# Shaping a minibinder for a bacterial isochorismatase-like protein

The target is a bacterial isochorismatase-like domain-containing protein. Its binding site spans helices, strands and loops, mixing charged side chains, aromatic rings and exposed backbone.

Target sequence: MMKSCTAFLIIDVQVGSFEERKVLYNRTELLRVIQLLISKARSASAPIFYMKFNGKSGSSLRQGTPGWEIHKSIAPATGDVVLEKNHPDSFHKTSLQQELEMRNINRVVIAGIQSEICIDATCRRAYSLGYDVTLVKNGHSTYNSTVLSASQIIKHHNEIIGQWFASVKNSESIEF

Starting minibinder, 71 residues: NAEERRERAHLEAYIARHVRFARRMGLSAEIIPVVRREAERAMRRHLRNGDVRGARRAINRIFERYLRRNQ

Predicted structure:
Amino acid sequence: MMKSCTAFLIIDVQVGSFEERKVLYNRTELLRVIQLLISKARSASAPIFYMKFNGKSGSSLRQGTPGWEIHKSIAPATGDVVLEKNHPDSFHKTSLQQELEMRNINRVVIAGIQSEICIDATCRRAYSLGYDVTLVKNGHSTYNSTVLSASQIIKHHNEIIGQWFASVKNSESIEF
Amino acid sequence: NAEERRERAHLEAYIARHVRFARRMGLSAEIIPVVRREAERAMRRHLRNGDVRGARRAINRIFERYLRRNQ
Repeated sequence: MMKSCTAFLIIDVQVGSFEERKVLYNRTELLRVIQLLISKARSASAPIFYMKFNGKSGSSLRQGTPGWEIHKSIAPATGDVVLEKNHPDSFHKTSLQQELEMRNINRVVIAGIQSEICIDATCRRAYSLGYDVTLVKNGHSTYNSTVLSASQIIKHHNEIIGQWFASVKNSESIEF
Repeated sequence: NAEERRERAHLEAYIARHVRFARRMGLSAEIIPVVRREAERAMRRHLRNGDVRGARRAINRIFERYLRRNQ
């Protein structure tokens, strides 16, 4: 039997990103979308990968603290893959490519945090490595910057990533 | 076999996406069939070896070359 060649990659959706002093745009909807996609992936027997970012000692994502943990509403299940990373690009100095290759994955669906950092870097790298990339249009988010609002950043990255590096699709139209 | 047909269909859609992008970036209507044909040939070559990601990388490089040269 041919297992799904599509994996769901959930990038850096960790407790510390949801702290009150940080206003993550559309946080409730983000979690709902990711929960929906987890359900779809499981129904299709598509493997699910979680990336955890290892923050330094000033960070809300400092390794080993409660903030570092994956958000409980989307917690990994037995058989899911959880990988740590120290860089925005989820492939850089991690076993992600090796884990995807072992499972004959040729397509990746990407969701998570932050739209303009880890999501952007990972989408571009996956494209260059030869994966067919789908970015979940309503499945990534970020914070306001000093220059742009979070909603502007999200819209911009959906537009530019969708022009070349990935298909950008609403969660409702994603299939594994 | 069915697996090969599915992978071929996925790669054909991948090429079509690159064609749409190339048009948006201004690649001429006369060049589009040329780059598409070259991409399809590379796809078939890589699929004979079961190398789906290699096929995608080759498609990426072909379109990037044509866009670069035809500025």

Binder helices 1 and 3 face a surface that includes the target's Arg107, Asp132, Tyr127 and Trp164. All structures and outcomes here come from a model's predictions, not from measurement. Each variant is compared with the parent sequence, the best design up to that point, and all changes are in the binder.

## A13E+H46Y+R56Y

How does A13E+H46Y+R56Y, with a change in each helix, compare with the starting design?

It scores above it and becomes the parent sequence. Arg56 forms a salt bridge with target Asp132 and hydrogen bonds to the backbone of target Asn106 and Gly130, but lies near the like charge of target Arg107. Tyr56 gives up those bonds while still resting against Gly130 and Asp132. Positions 13 and 46 make no lasting target contact before or after. Relief of charge repulsion is a plausible reason, although no single change can be credited.

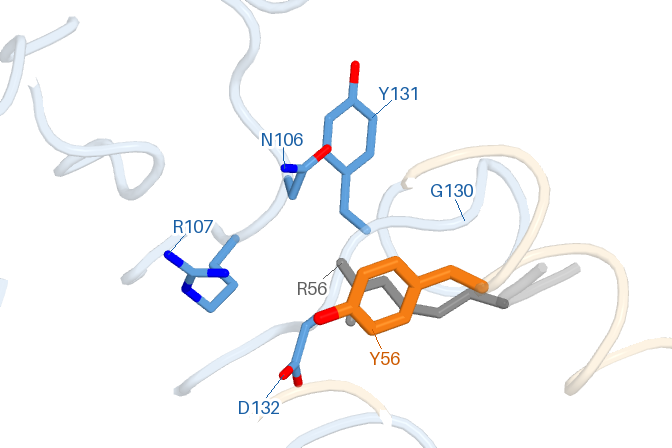
R56Y, with the old side chain in gray, the new one in orange, and target residues including Arg107, Gly130 and Asp132 in blue. Only one of the repeated predictions is pictured each time, with dashes for its possible hydrogen bonds; the discussion ignores those that don't recur across predictions.

## E3N+R6D+R17E

What does E3N+R6D+R17E do in helix 1?

It is predicted to destabilize the complex greatly. In the parent sequence, Glu3 lies against target Met2, which Arg6 only grazes. Arg17 pairs with target Asp132, contacts target Ala166 and hydrogen bonds to target Ser167. The variant cannot be placed reliably. Glu17 may repel Asp132, but the other changes could also contribute.

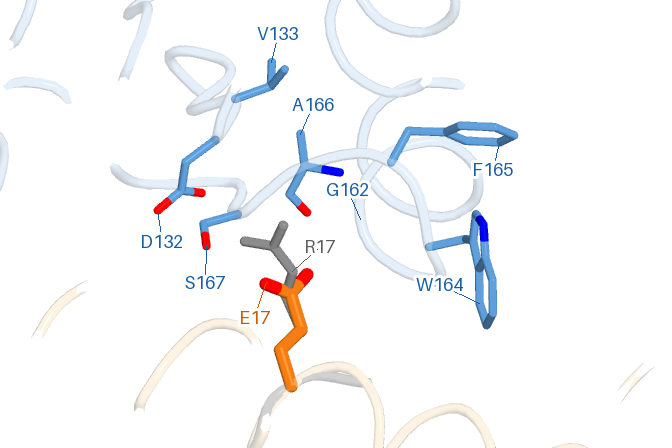
R17E, overlaid on the parent's pose, near target Asp132, Ala166 and Ser167.

## H10A

What follows when H10A shortens a side chain in helix 1?

The variant scores below the parent sequence. His10 lies against target Arg107, which alanine scarcely reaches, and binder Arg24 loses its hydrogen bond to the backbone of target Gln163. The histidine ring probably supplies a contact surface that a methyl group cannot.

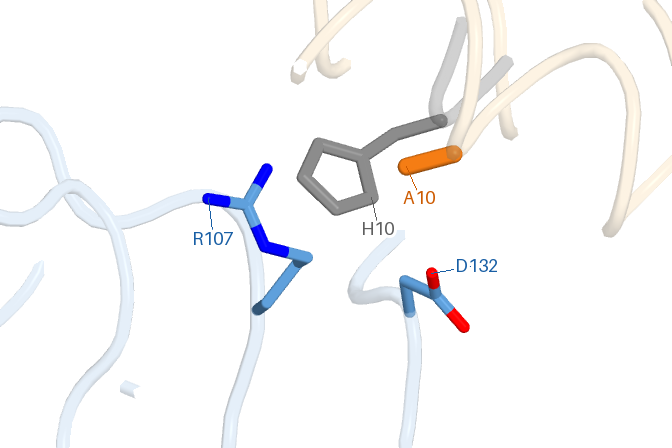
H10A beside target Arg107 and Asp132.

## R57W

How does R57W fare in helix 3?

The calculation disfavors it. Arg57 rests on target Leu129, whereas the tryptophan variant has no dependable placement. A rigid ring may fit here less easily than a flexible chain, but the contacts do not settle the cause.

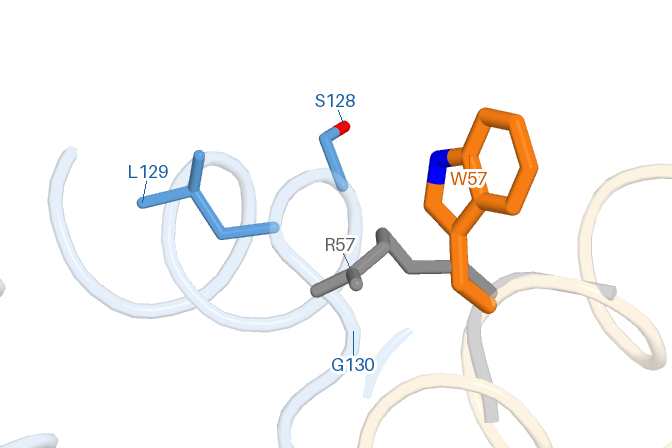
R57W with target Ser128, Leu129 and Gly130.

## R17Y

What is the effect of R17Y in helix 1?

This variant scores far below the parent sequence, and its position on the target is uncertain. Tyrosine cannot reproduce the salt bridge from Arg17 to target Asp132. As this change is made alone, it suggests that arginine's charge and reach matter here, which also fits the variant containing R17E.

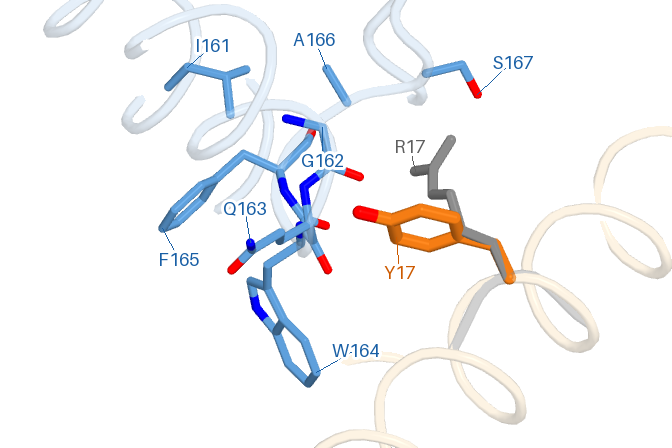
R17Y, superimposed on the parent's pose, with target Trp164, Ala166 and Ser167.

## R17G+Y56Q+N60M

Where does R17G+Y56Q+N60M, spanning helices 1 and 3, rank?

It is strongly disfavored by the calculation, and no trustworthy arrangement emerges. Glycine removes the Arg17 side chain, and glutamine replaces the ring lying on target Gly130 and Asp132. Methionine cannot donate the hydrogen bond that Asn60 makes to the backbone of target Tyr127. Any of these losses might be responsible.

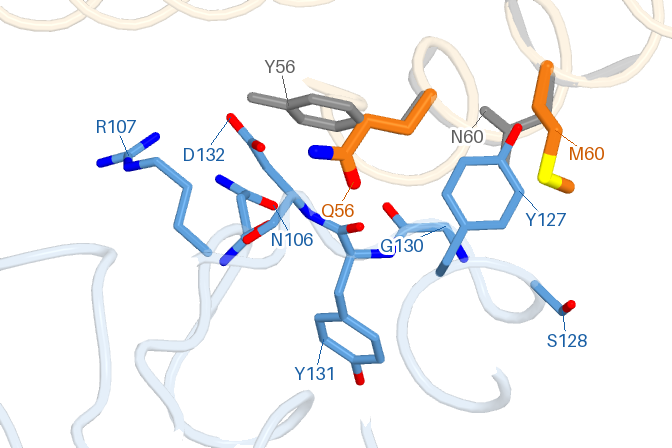
Y56Q+N60M, overlaid on the parent's pose, near target Tyr127, Gly130 and Asp132.

## Y14E

What happens when Y14E puts an acid in helix 1?

A large destabilization of the complex is predicted. Tyr14 sits against target Asp132, so glutamate would bring negative charges together while removing an aromatic surface. This remains an inference, because the variant has no reliable binding geometry.

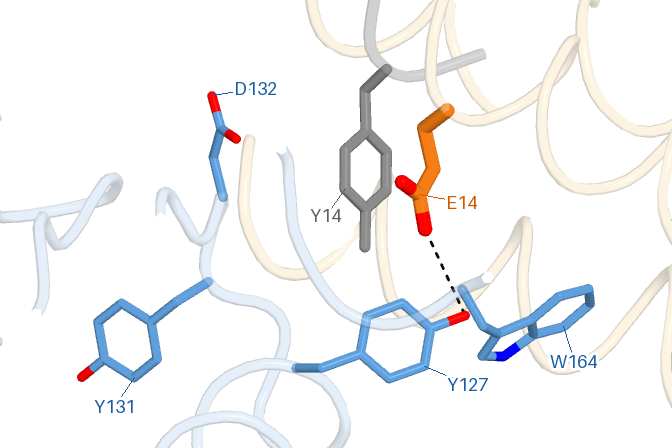
Y14E among target Tyr127, Tyr131, Asp132 and Trp164.

## H18E

How does H18E, one helical turn further along, compare?

It scores far below the parent sequence. His18 hydrogen bonds to target Tyr127 and leans on target Trp164, while the variant cannot be positioned with confidence. A carboxylate is costly to shield from water and may be poorly suited to this aromatic patch.

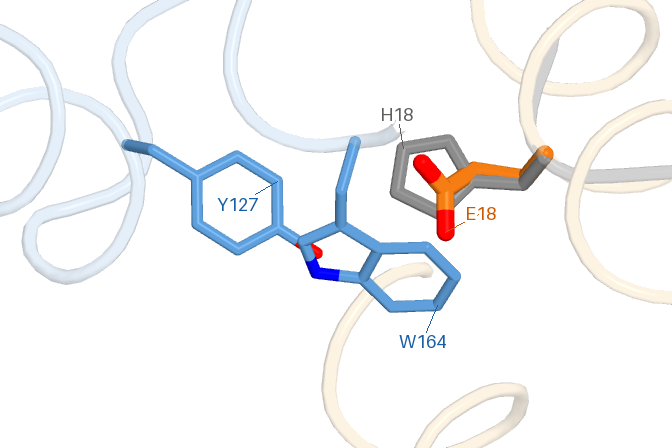
H18E, laid over the parent's pose, beside target Tyr127 and Trp164.

## E3Y

What comes of E3Y, near the start of helix 1?

It is predicted to stabilize the complex and joins the parent sequence. Where Glu3 contacts target Met2, Tyr3 settles against target Cys5 and hydrogen bonds to target Asn104. Binder Glu64 also gains a hydrogen bond to target Tyr127. Tyrosine likely suits these loops by offering both a ring and a polar hydroxyl.

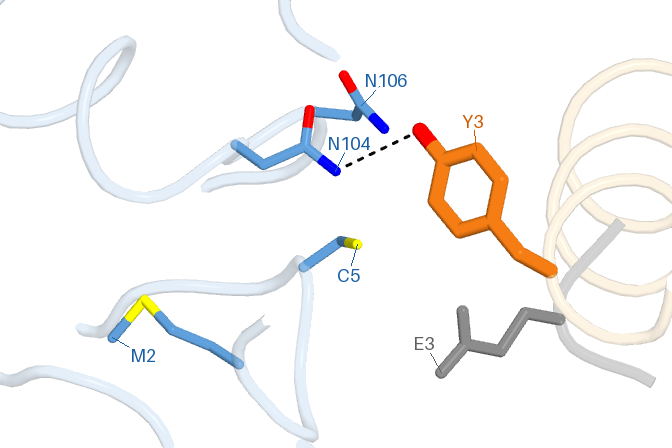
E3Y with target Met2, Cys5, Asn104 and Asn106.

## Y14R

How does a positive charge in helix 1, introduced by Y14R, fare?

The change is disfavored by the calculation. The contact of Tyr14 with target Asp132 gives way to an arginine that touches target Tyr127 and hydrogen bonds to the backbone of target Tyr131. Binder His18 gains contact with Tyr127, and Tyr56 a hydrogen bond to Asp132. However, Arg17 loses its salt bridge, and Tyr3 and Glu7 lose hydrogen bonds to target Asn104 and Asn106, respectively. The losses appear to outweigh the gains.

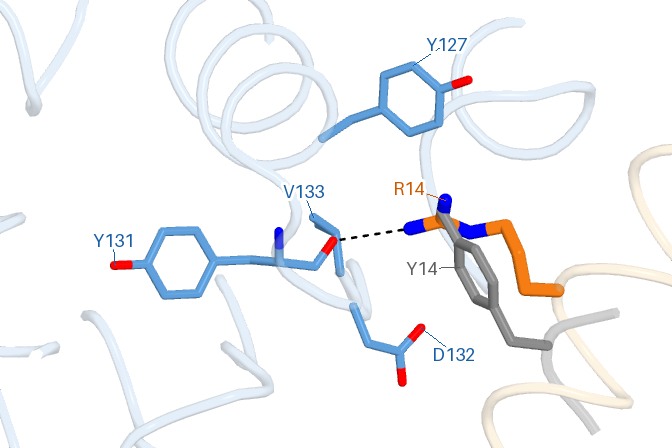
Y14R near target Tyr127, Tyr131, Asp132 and Val133.

## Y3H+H18M+Y56K

What results from Y3H+H18M+Y56K across helices 1 and 3?

The combination is predicted to destabilize the complex severely, leaving no credible placement. It replaces Tyr3 at target Cys5 and Asn104, His18, which now only brushes target Tyr127, and Tyr56 at target Gly130 and Asp132. Lysine may restore repulsion with target Arg107, though its effect cannot be separated from the others.

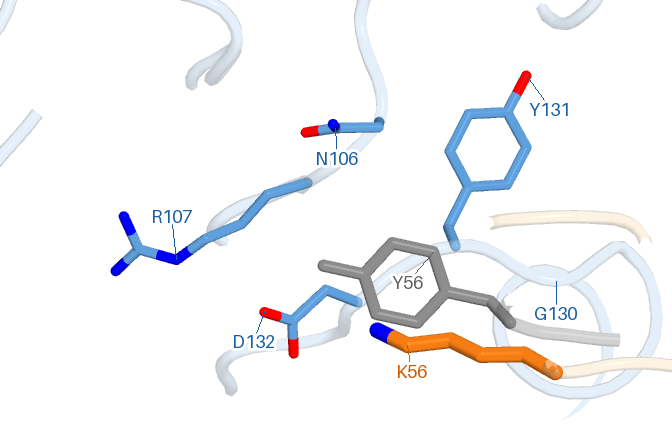
Y56K beside target Arg107, Gly130 and Asp132.

## Y56L

What does Y56L alone do in helix 3?

The variant scores far below the parent sequence. Leucine keeps the contacts with target Gly130 and Asp132 and adds target Tyr131. Yet binder Tyr3, Glu7 and Glu64 lose their respective hydrogen bonds to target Asn104, Asn106 and Tyr127. Being uncharged is apparently not enough at position 56, where a flat ring may help seat the whole binder.

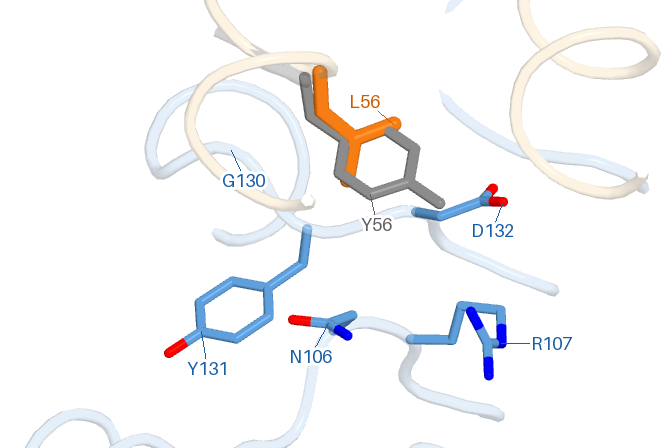
Y56L with target Gly130, Tyr131 and Asp132.

## F21N

How does F21N, late in helix 1, affect the complex?

It is favored by the calculation and is carried forward. Phe21 presses against target Gln163 and Trp164, whereas Asn21 only skims them and target Gly162. A small polar group might be easier to accommodate here, but the contacts themselves do not explain the gain.

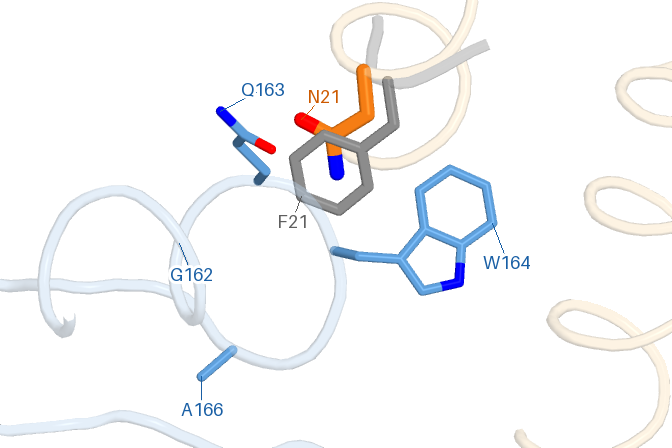
F21N near target Gly162, Gln163 and Trp164.

## Y14R

What does Y14R do in helix 1 of the current parent sequence?

Here it is predicted to destabilize the complex greatly. Arg14 forms a salt bridge with target Asp132 in place of the tyrosine's packing. Meanwhile, Arg17 leaves target Ala166, and Arg24 and Asn60 lose hydrogen bonds to the backbone of target Gln163 and Tyr127. In both backgrounds, arginine seems to disturb a wider network that tyrosine supports.

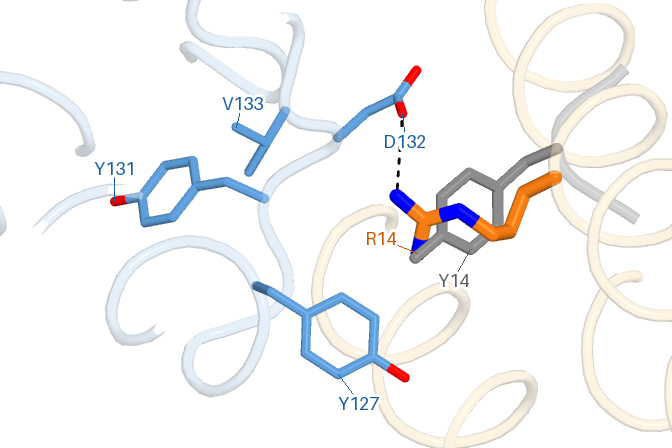
Y14R among target Tyr127, Tyr131, Asp132 and Val133.

## H10A

How does H10A in helix 1 compare with the current parent sequence?

It scores below it. Alanine again keeps only a faint touch on target Arg107, and this time Tyr3 loses its hydrogen bond to target Asn104. Weaker packing against Arg107 is common to both H10A variants, making it the likelier cause.

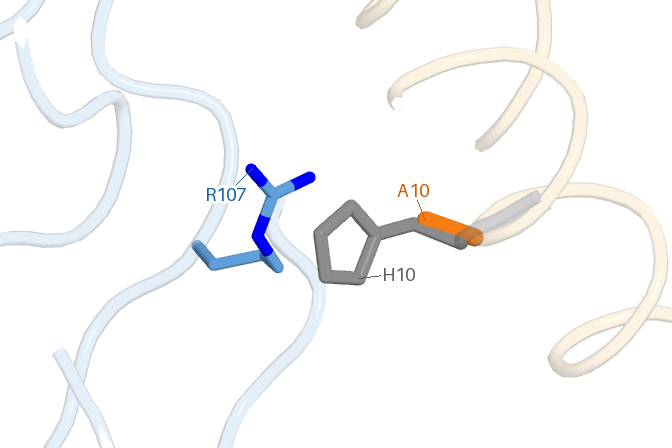
H10A next to target Arg107.

## The resulting design

The best design carries E3Y+A13E+F21N+H46Y+R56Y. It scores far above the starting design, and its interface is predicted with confidence.

Final sequence: NAYERRERAHLEEYIARHVRNARRMGLSAEIIPVVRREAERAMRRYLRNGDVRGAYRAINRIFERYLRRNQ

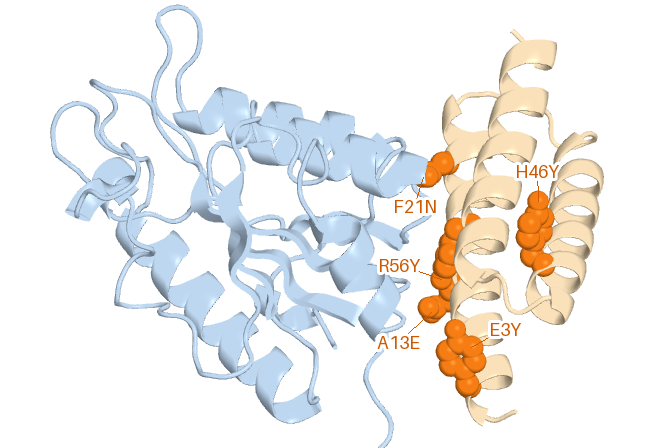
The final complex, with the target in pale blue, the binder in pale orange and side chains that differ from the start as orange spheres.

## What this target wants from a binder

The predictions favor surrounding target Asp132 with an arginine at binder position 17 for a salt bridge and tyrosines at 14 and 56 for packing. At target Arg107, they favor keeping the His10 ring, alongside the salt bridge from Glu7. Position 3 does better with tyrosine than glutamate, reaching target Cys5, Asn104 and Asn106, and position 21 does better with asparagine than phenylalanine.

In the final model, binder Arg24, Arg53, Arg57 and Asn60 hydrogen bond to target backbone. Arg53 also pairs with target Glu101, while Glu64 and Leu67 lie against target Trp164. Of these binder residues, only Arg57 is tested alone.

The calculation disfavors acids at 14 and 18, arginine at 14, replacing Arg17, alanine at 10, leucine at 56 and tryptophan at 57. It also tends to disfavor a new local contact, even a salt bridge, that comes at the cost of hydrogen bonds elsewhere in the interface.